# Nanobody substitutions against Hillarin-like from Neoptera

Target, Hillarin-like: MNDKDEQTRLEMKHRKEEDDLYRKFAKQREAEDNRIKEEINNEWEKELERLTIRFEKELQTKRKRPDEQKVLTLKLQQERDNLEKNMTLRRDKKKESLTKKLLEHER

Starting nanobody (the binder; each chain numbered sequentially): EVQLVESGGGLVQPGGSLRLSCAASGFTFELYYMAWFRQAPGKEREGVSGINPSDGRTYYADSVKGRFTISSDNAKNTVYLQMNSLRPEDTAVYYCARLVNVRALFDKSFGHVYWGKGTLVTVSS

Predicted starting complex, target first:
């Protein structure tokens, strides 16, 4: 076995080690993205449930006033929309922070 | 106490039709999303269709668009699923569900779902 064959084997070994490291980082990134998604979605659903229960109680106080009930229903939809915007923004910010952190680790 | 009671399941030939019903009680119907999910043998439960009873907006899985129609009768607190042009792959236990977030229809990470007991639909020659 000559020196050129040995150099080729070392280069292949280094390339495989780099590929293995990339796969490990990709797995870690996917796992962290899933944790962020689950955390945000769980909080989002808790807030939606709290919001819906509150409006359910308010609607009971207005059982014989349908125009006031309609106003509350529209307000609930607006608050759902606002909550979605806020939770989506939080998710995006957390994912952006994770991406920045991972790039710094690689450098 | 929240109750969801499904009915209308059964055995039907391919190309046939069935109408499922879900009678809901114990909550203010118009404040929640109502939905149908299904679970075929050996598969995970999947979203089929959803409706917002307050404004009538509907949602469908791609696999059932044009064949299934969801509707509600708010005076009866009842949700319906009209299933036309049925195929053997539609065979499943169909569950009525109540959602606080319509995204739960197609995203399993949203887990605050109240489930009915289910009704079996079999599509077979």
């Amino acid at each position: 076995m000559n020196d050129k064959d040995e150099q080729t084997r070392l280069e292949m070994k280094h390339r495989k080690e780099e590929d293995d490291l990339y796969r490990k980082f990709a797995k870690q990134r996917e796992a962290e993205d899933n944790r962020i998604k689950e955390e945000i979605n769980n909080e989002w659903e808790k807030e939606l449930e709290r919001l819906t229960i509150r409006f359910e109680k308010e609607l009971q106080t207005k059982r014989k006033r349908p125009d006031e009930q309609k106003v509350l229903t529209l307000k609930l939809q607006q608050e759902r929309d606002n909550l979605e915007k806020n939770m989506t923004l939080r998710r995006d910010k957390k994912k952006e922070s994770l991406t920045k952190k991972l790039l710094e680790h690689e450098r | 106490e929240v109750q969801l009671v499904e009915s209308g399941g059964g055995l039907v030939q391919p190309g046939g039709s069935l109408r499922l019903s879900c009678a809901a009680s114990g909550f203010t119907f118009e404040l929640y999303y109502m939905a149908w999910f299904r679970q075929a043998p050996g598969k995970e439960r999947e979203g089929v269709s959803g409706i917002n009873p307050s404004d009538g907006r509907t949602y469908y899985a791609d696999s059932v668009k044009g064949r299934f129609t969801i509707s509600s009768d708010n005076a009866k607190n009842t949700v319906y699923l009209q299933m036309n042009s049925l195929r053997p792959e539609d065979t499943a236990v169909y569950y009525c569900a109540r959602l606080v977030n319509v995204r739960a229809l197609f995203d399993k990470s949203f887990g605050h779902v109240y489930w009915g007991k289910g009704t079996l639909v079999t599509v077979s020659s």

All structures and effects on binding were computed, not measured.

## Aromatic and polar contacts of CDR1 and CDR3

The first candidate combined the binder substitutions Y32W, V100E, S109N and H112F, and came out far behind the starting design in the prediction. No reliable binding mode emerged. V100 had rested against target L48, and H112 had hydrogen-bonded to target E49. A charge beside leucine and a nonpolar ring beside glutamate were both plausible liabilities, but neither was isolated. The starting sequence remained the working design.

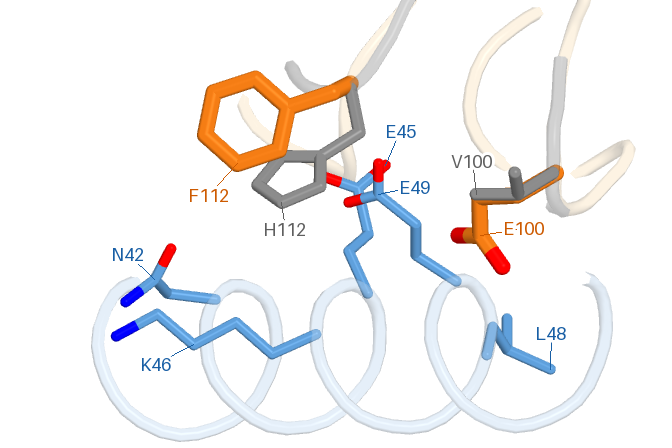
H112F and V100E, overlaid on the earlier pose near target E45, L48 and E49, with old side chains gray, new ones orange and target residues blue. Here and below, any dashes link polar atoms that lie close in one sampled model; the text goes by what most predictions agree on, which may be fewer bonds.

Y32G with F110M was predicted to be very harmful. The model could not place this binder with confidence. Y32 had lain against target T52, and F110 against target N41, W44 and E45, so losing these broad aromatic surfaces may have removed important packing.

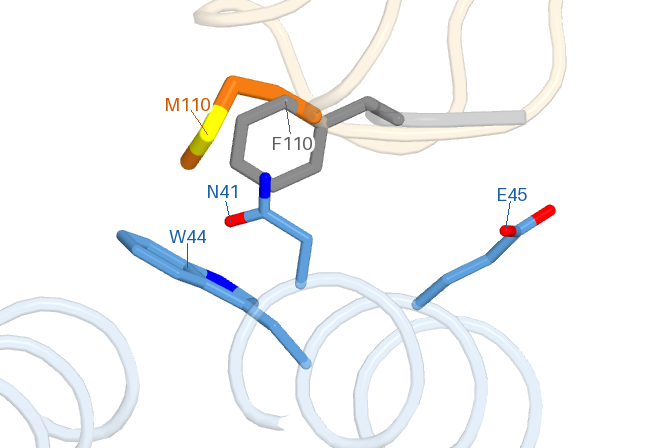
F110M beside target N41, W44 and E45.

N101I and S109G together were expected to reduce affinity. Again the pose was uncertain. Isoleucine might have seemed a good match for target L48, which N101 touched, but glycine also removed the hydroxyl at a position that hydrogen-bonded to target N41.

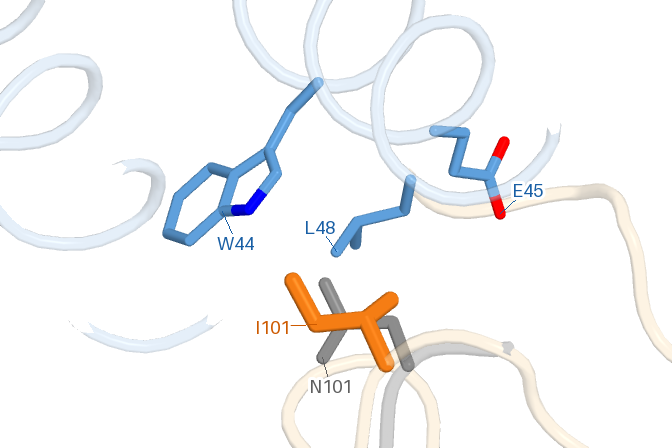
N101I beside target W44, E45 and L48.

S109T alone was predicted to be harmless. Threonine kept the hydrogen bond to target N41 and, with its extra methyl group, packed against target K37 and E38. The added contact brought no clear benefit, and serine stayed.

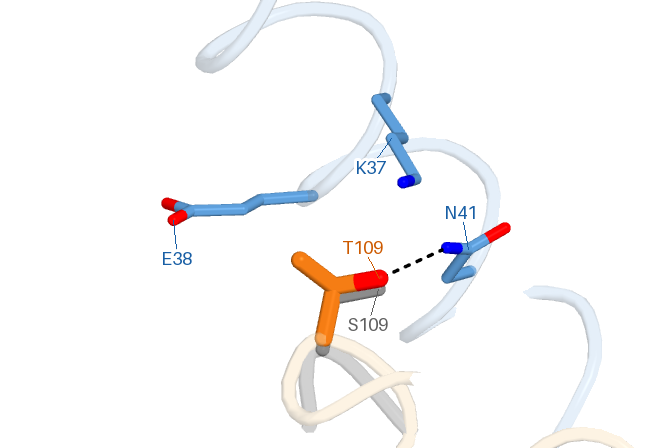
S109T beside target K37, E38 and N41.

Y33F left the modelled interface about as good as before. Tyrosine had packed against target R80, whereas phenylalanine only grazed it; elsewhere, binder S109 gained contact with target K37. The hydroxyl appeared dispensable in this background, but the substitution was not adopted.

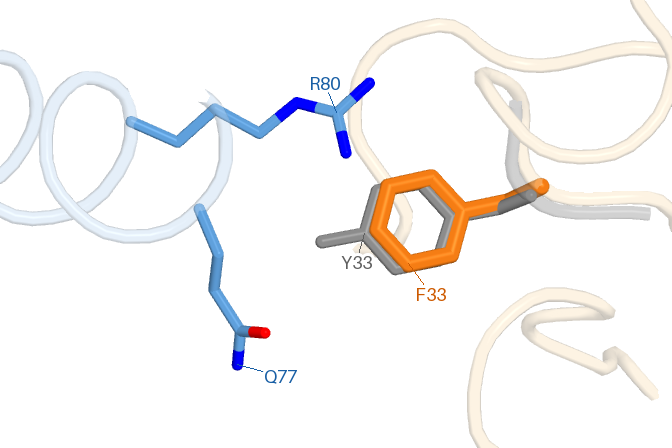
Y33F beside target Q77 and R80.

With F27K, R103N, A104H and S109K, the modelled interface deteriorated sharply. No trustworthy pose was obtained. F27 and A104 had made little target contact, but R103 had lain against target W44 and formed a salt bridge with target E84. Short, neutral asparagine could not form that salt bridge, which may have contributed.

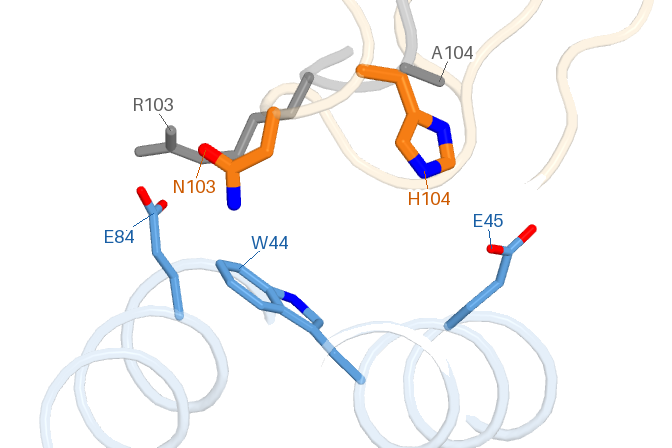
R103N and A104H near target W44, E45 and E84.

The candidate carrying T28K, L31M, Y32N and R103N came out behind in the prediction. Its position on the target was unresolved. Besides giving up R103, it altered the CDR1 patch in which T28 hydrogen-bonded to target E56 and L31 packed against target E56, L59 and L76. The cost could not be assigned to either loop.

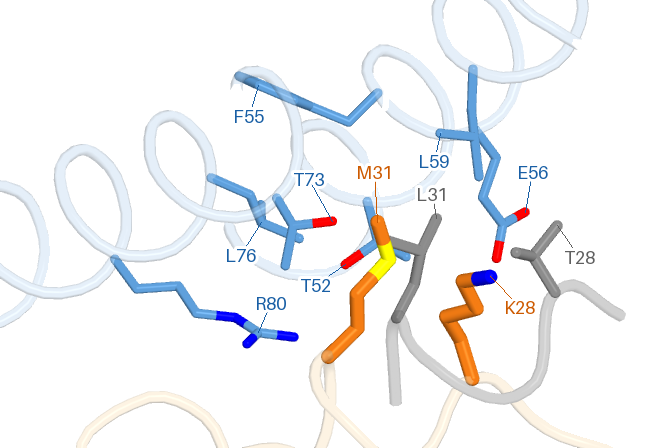
L31M and T28K near target E56, L59, L76 and R80.

G111H was predicted to be helpful. The backbone hydrogen bond to target E45 survived, and the new imidazole donated what glycine could not, a side-chain hydrogen bond to target E38. Binder L31 also gained packing against target F55, and S109 against target K37. A polar ring evidently suited this acidic stretch of helix, and the candidate became the working design.

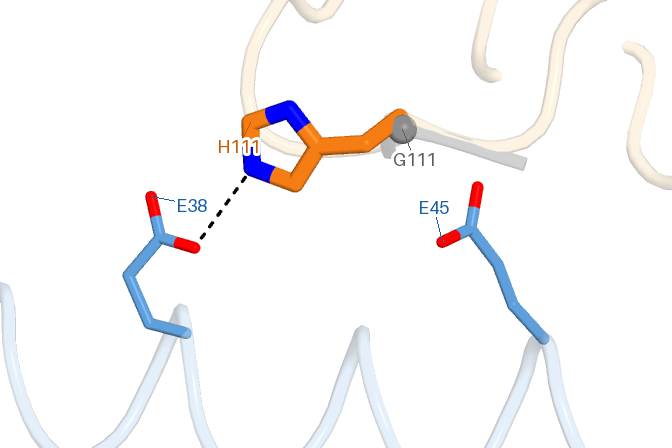
G111H beside target E38 and E45.

V100F, N101Y, S109R and F110Y together were expected to reduce affinity greatly. The model found no convincing arrangement. Every replacement was larger than the original, so crowding along target N41, W44 and L48 was a possible cause. R109 would also have brought positive charge near target K37.

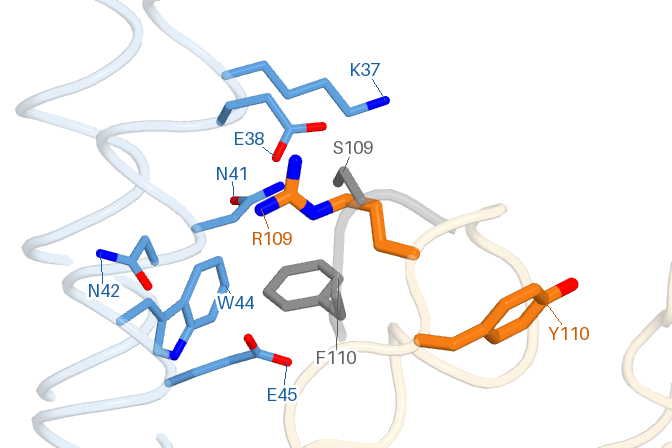
S109R and F110Y, overlaid on the earlier pose near target K37, N41, W44 and E45.

## The target's leucines and neighboring CDR contacts

The pair L31R and V100A came out far behind in the prediction. Without a dependable pose, only the former contacts offered clues. Arginine put a charge where leucine had met target F55, L59 and L76, close to the positive target R80, while alanine offered less surface to target L48.

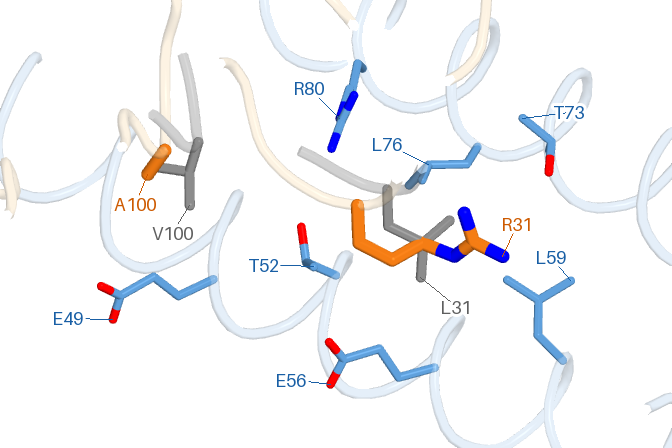
L31R and V100A near target E49, L59, L76 and R80.

T28V with L31V was expected to enhance affinity. V28 gave up threonine's side-chain hydrogen bond to target E56 but kept the backbone one, and extended its packing to target L59 and Q60. V31 exchanged contact with target F55 for T52, while retaining target E56, L59 and L76 and its backbone bond to target R80. Compact nonpolar side chains seemed to fit this patch, although their separate contributions were unknown. Both entered the working design.

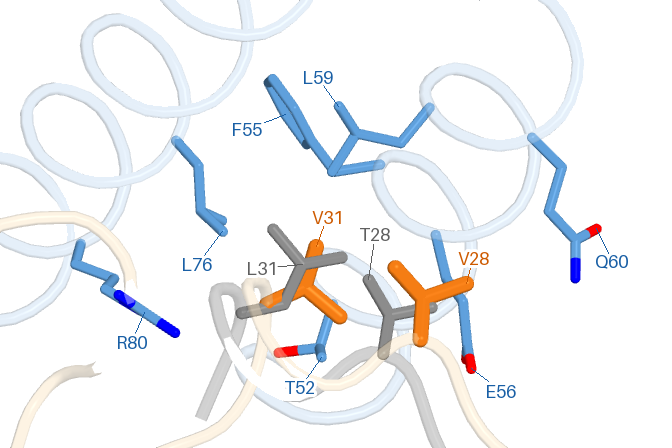
L31V and T28V near target T52, E56, L59, Q60 and L76.

V31A with S54D was predicted to be harmless. Alanine lost valine's packing, keeping only the backbone bond to target R80. In CDR2, where S54 had simply touched target T73, aspartate added a hydrogen bond to it and a salt bridge to target K70. Gain and loss may have cancelled, and neither substitution was kept.

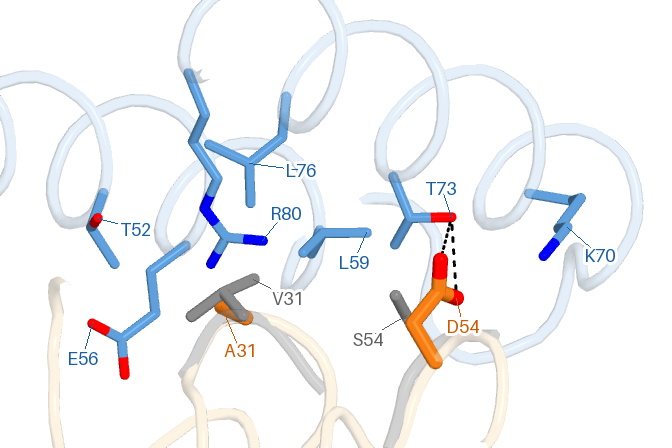
V31A and S54D near target L59, K70, T73, L76 and R80.

F27Y, Y33E, F110S and H111T made the modelled interface deteriorate severely. Position 27 remained peripheral, but E33 lost tyrosine's packing on target R80 and the hydrogen bond it had by then formed with target Q77. S110 hydrogen-bonded to target E45 in place of phenylalanine's broad packing, and T111 hardly reached the target. Binder D107 and S109 also lost their bonds to target K37 and N41, and S54 left target T73, suggesting a general loosening.

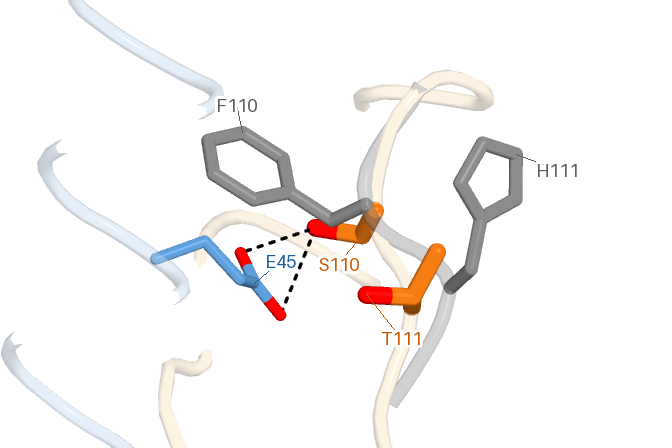
F110S and H111T near target E45, with the old binder overlaid on the new pose.

S109T, now in the updated working design, was expected to leave affinity essentially unchanged. It again preserved the hydrogen bond to target N41 and added contact with target E38. Either small hydroxyl side chain appeared adequate, and serine was retained.

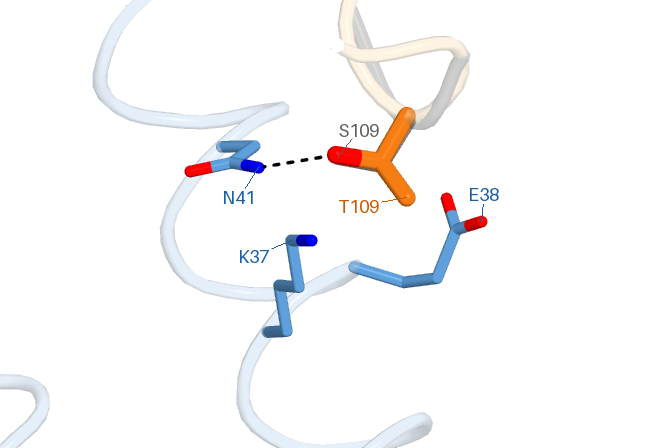
S109T near target K37, E38 and N41.

The single substitution S54H was predicted to be harmful. Histidine still touched target T73, but binder V28 lost contact with target L59, and Y33 lost its hydrogen bond to target Q77. Since serine and aspartate had both been accommodated, the bulkier ring may have nudged neighboring CDR1 out of place.

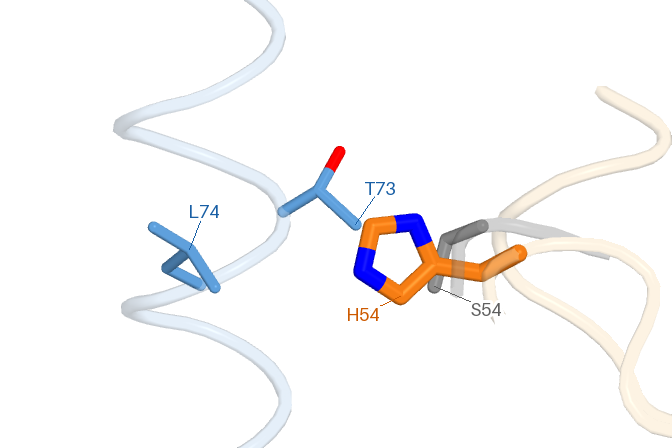
S54H beside target T73 and L74.

Y32R with F110Y came out behind in the prediction. Y32 had packed against target T52 and E56 and hydrogen-bonded to the latter; arginine formed salt bridges with target E49 and E56. Y110 gained a hydrogen bond to target N41 but no longer packed against target W44. Binder V100 picked up contacts with target E45 and E49, while V28 lost its hold on target L59 and its backbone bond to E56, and Y33 its bond to target Q77. The new charge pairs apparently did not compensate for the disturbed fit.

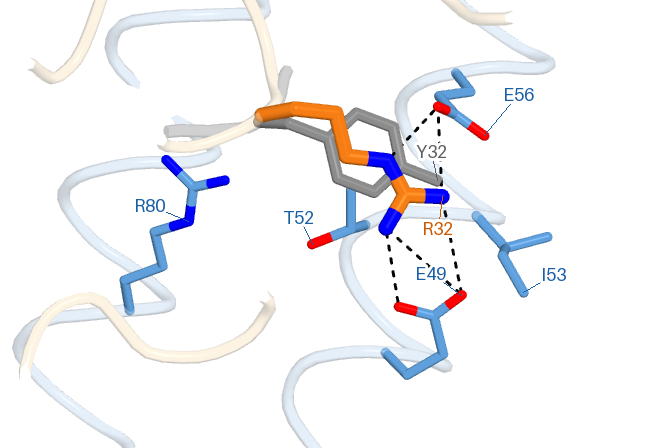
Y32R near target E49, T52 and E56.

## Along the target's charged helix

V31K, D107L, S109K and H112Y together were predicted to be strongly harmful. The complex could not be modelled confidently. D107L removed the salt bridge to target K37, S109K placed a like charge near that lysine, and V31K introduced charge beside target L59 and L76. Any of these might have contributed, as might the larger ring at position 112.

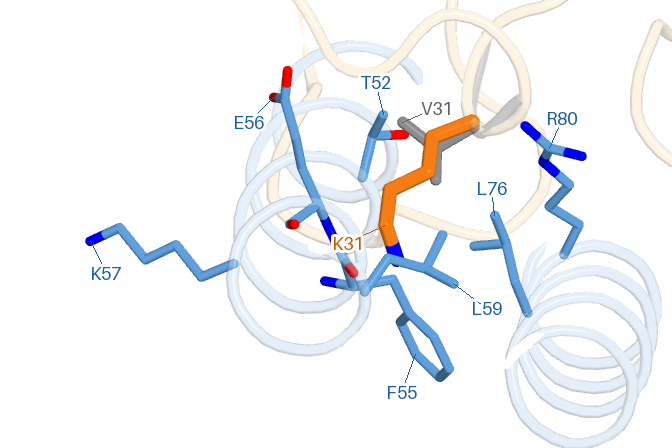
V31K, overlaid on the earlier pose near target E56, L59, L76 and R80.

The combination of F27I, V28T, S54D and H112K came out level in the prediction. I27 stayed at the margin, and T28 traded packing on target L59 for side-chain hydrogen bonds to target E56 and Q60. D54 hydrogen-bonded to target T73, this time without the K70 salt bridge. K112 formed a salt bridge with target E49, while binder Y33 lost its bond to target Q77. These exchanges gave no net advantage and were not carried forward.

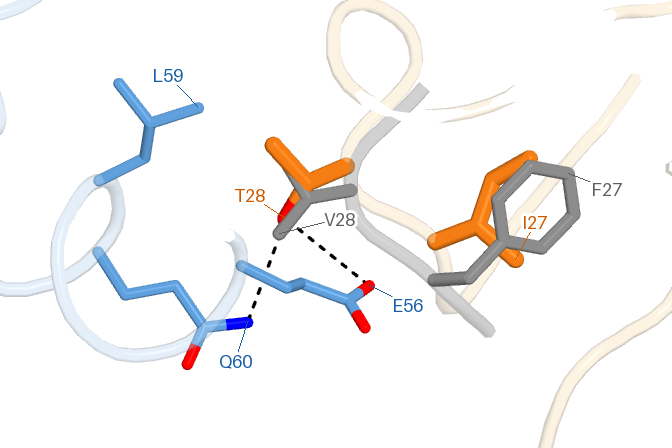
V28T and F27I near target E56, L59 and Q60.

With V102P, S109T, H112N and V113I, the modelled interface improved. T109 preserved serine's contacts with target K37 and N41. N112 kept its backbone bond and packing with target E45 but lost histidine's contacts with target K46 and E49, and binder Y33 gained a hydrogen bond to target R80. Neither P102 nor I113 touched the target consistently, so the contacts did not readily explain the gain. Proline may have stiffened CDR3, but this was not tested separately. All four substitutions were kept.

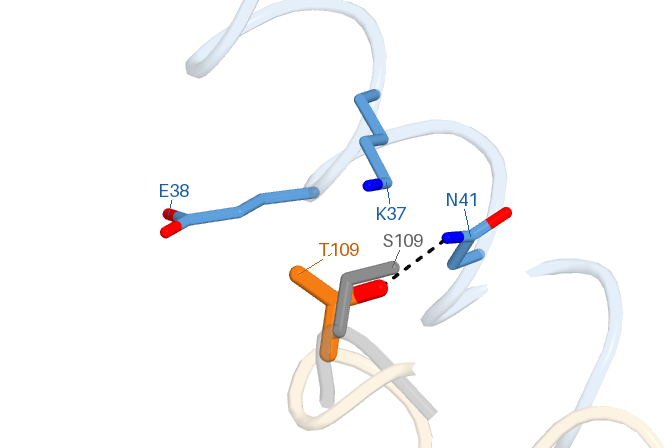
S109T beside target K37, E38 and N41.

## What the target favored

That candidate was the best overall. It carried T28V, L31V, V102P, S109T, G111H, H112N and V113I, had a confidently modelled interface, and came out far ahead of the starting design in the prediction.

Final nanobody: EVQLVESGGGLVQPGGSLRLSCAASGFVFEVYYMAWFRQAPGKEREGVSGINPSDGRTYYADSVKGRFTISSDNAKNTVYLQMNSLRPEDTAVYYCARLVNPRALFDKTFHNIYWGKGTLVTVSS

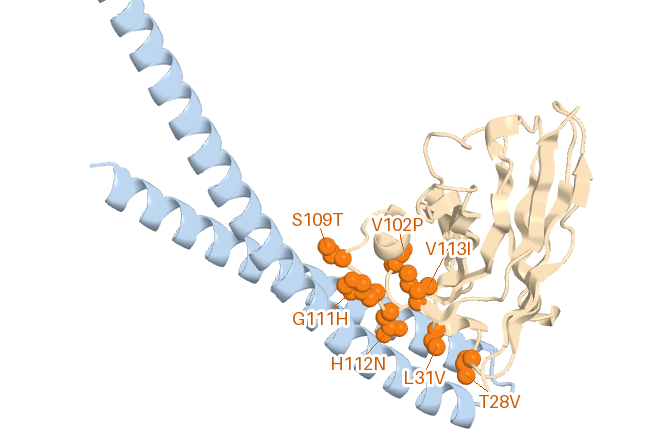
The final complex, with the target pale blue, the binder pale orange and side chains that differ from the start as orange spheres.

In CDR1, the predictions favored compact nonpolar residues at binder positions 28 and 31, facing target L59 and, for 31, L76, with backbone hydrogen bonds to target E56 and R80. They favored keeping Y32 against target T52 and E56, and an aromatic ring at 33 near target R80. In CDR2, position 54 was best kept small beside target T73.

In CDR3, the best design retained V100 and N101 against target L48, F110 against target W44, and the salt bridges from R103 to target E84 and D107 to target K37. Serine or threonine at 109 served target N41. Histidine was preferred to glycine at 111, although its bond to target E38 was absent from the final model. Position 112 accepted histidine, lysine or asparagine, each keeping the backbone bond to target E45.

The predictions argued against a bulky ring at 54 and, less certainly because the substitutions came in groups, against positive charge at 31 or 109, replacing Y32 or F110, and removing the CDR3 salt bridges. Extra polar contacts brought no predicted gain when established packing was lost alongside them.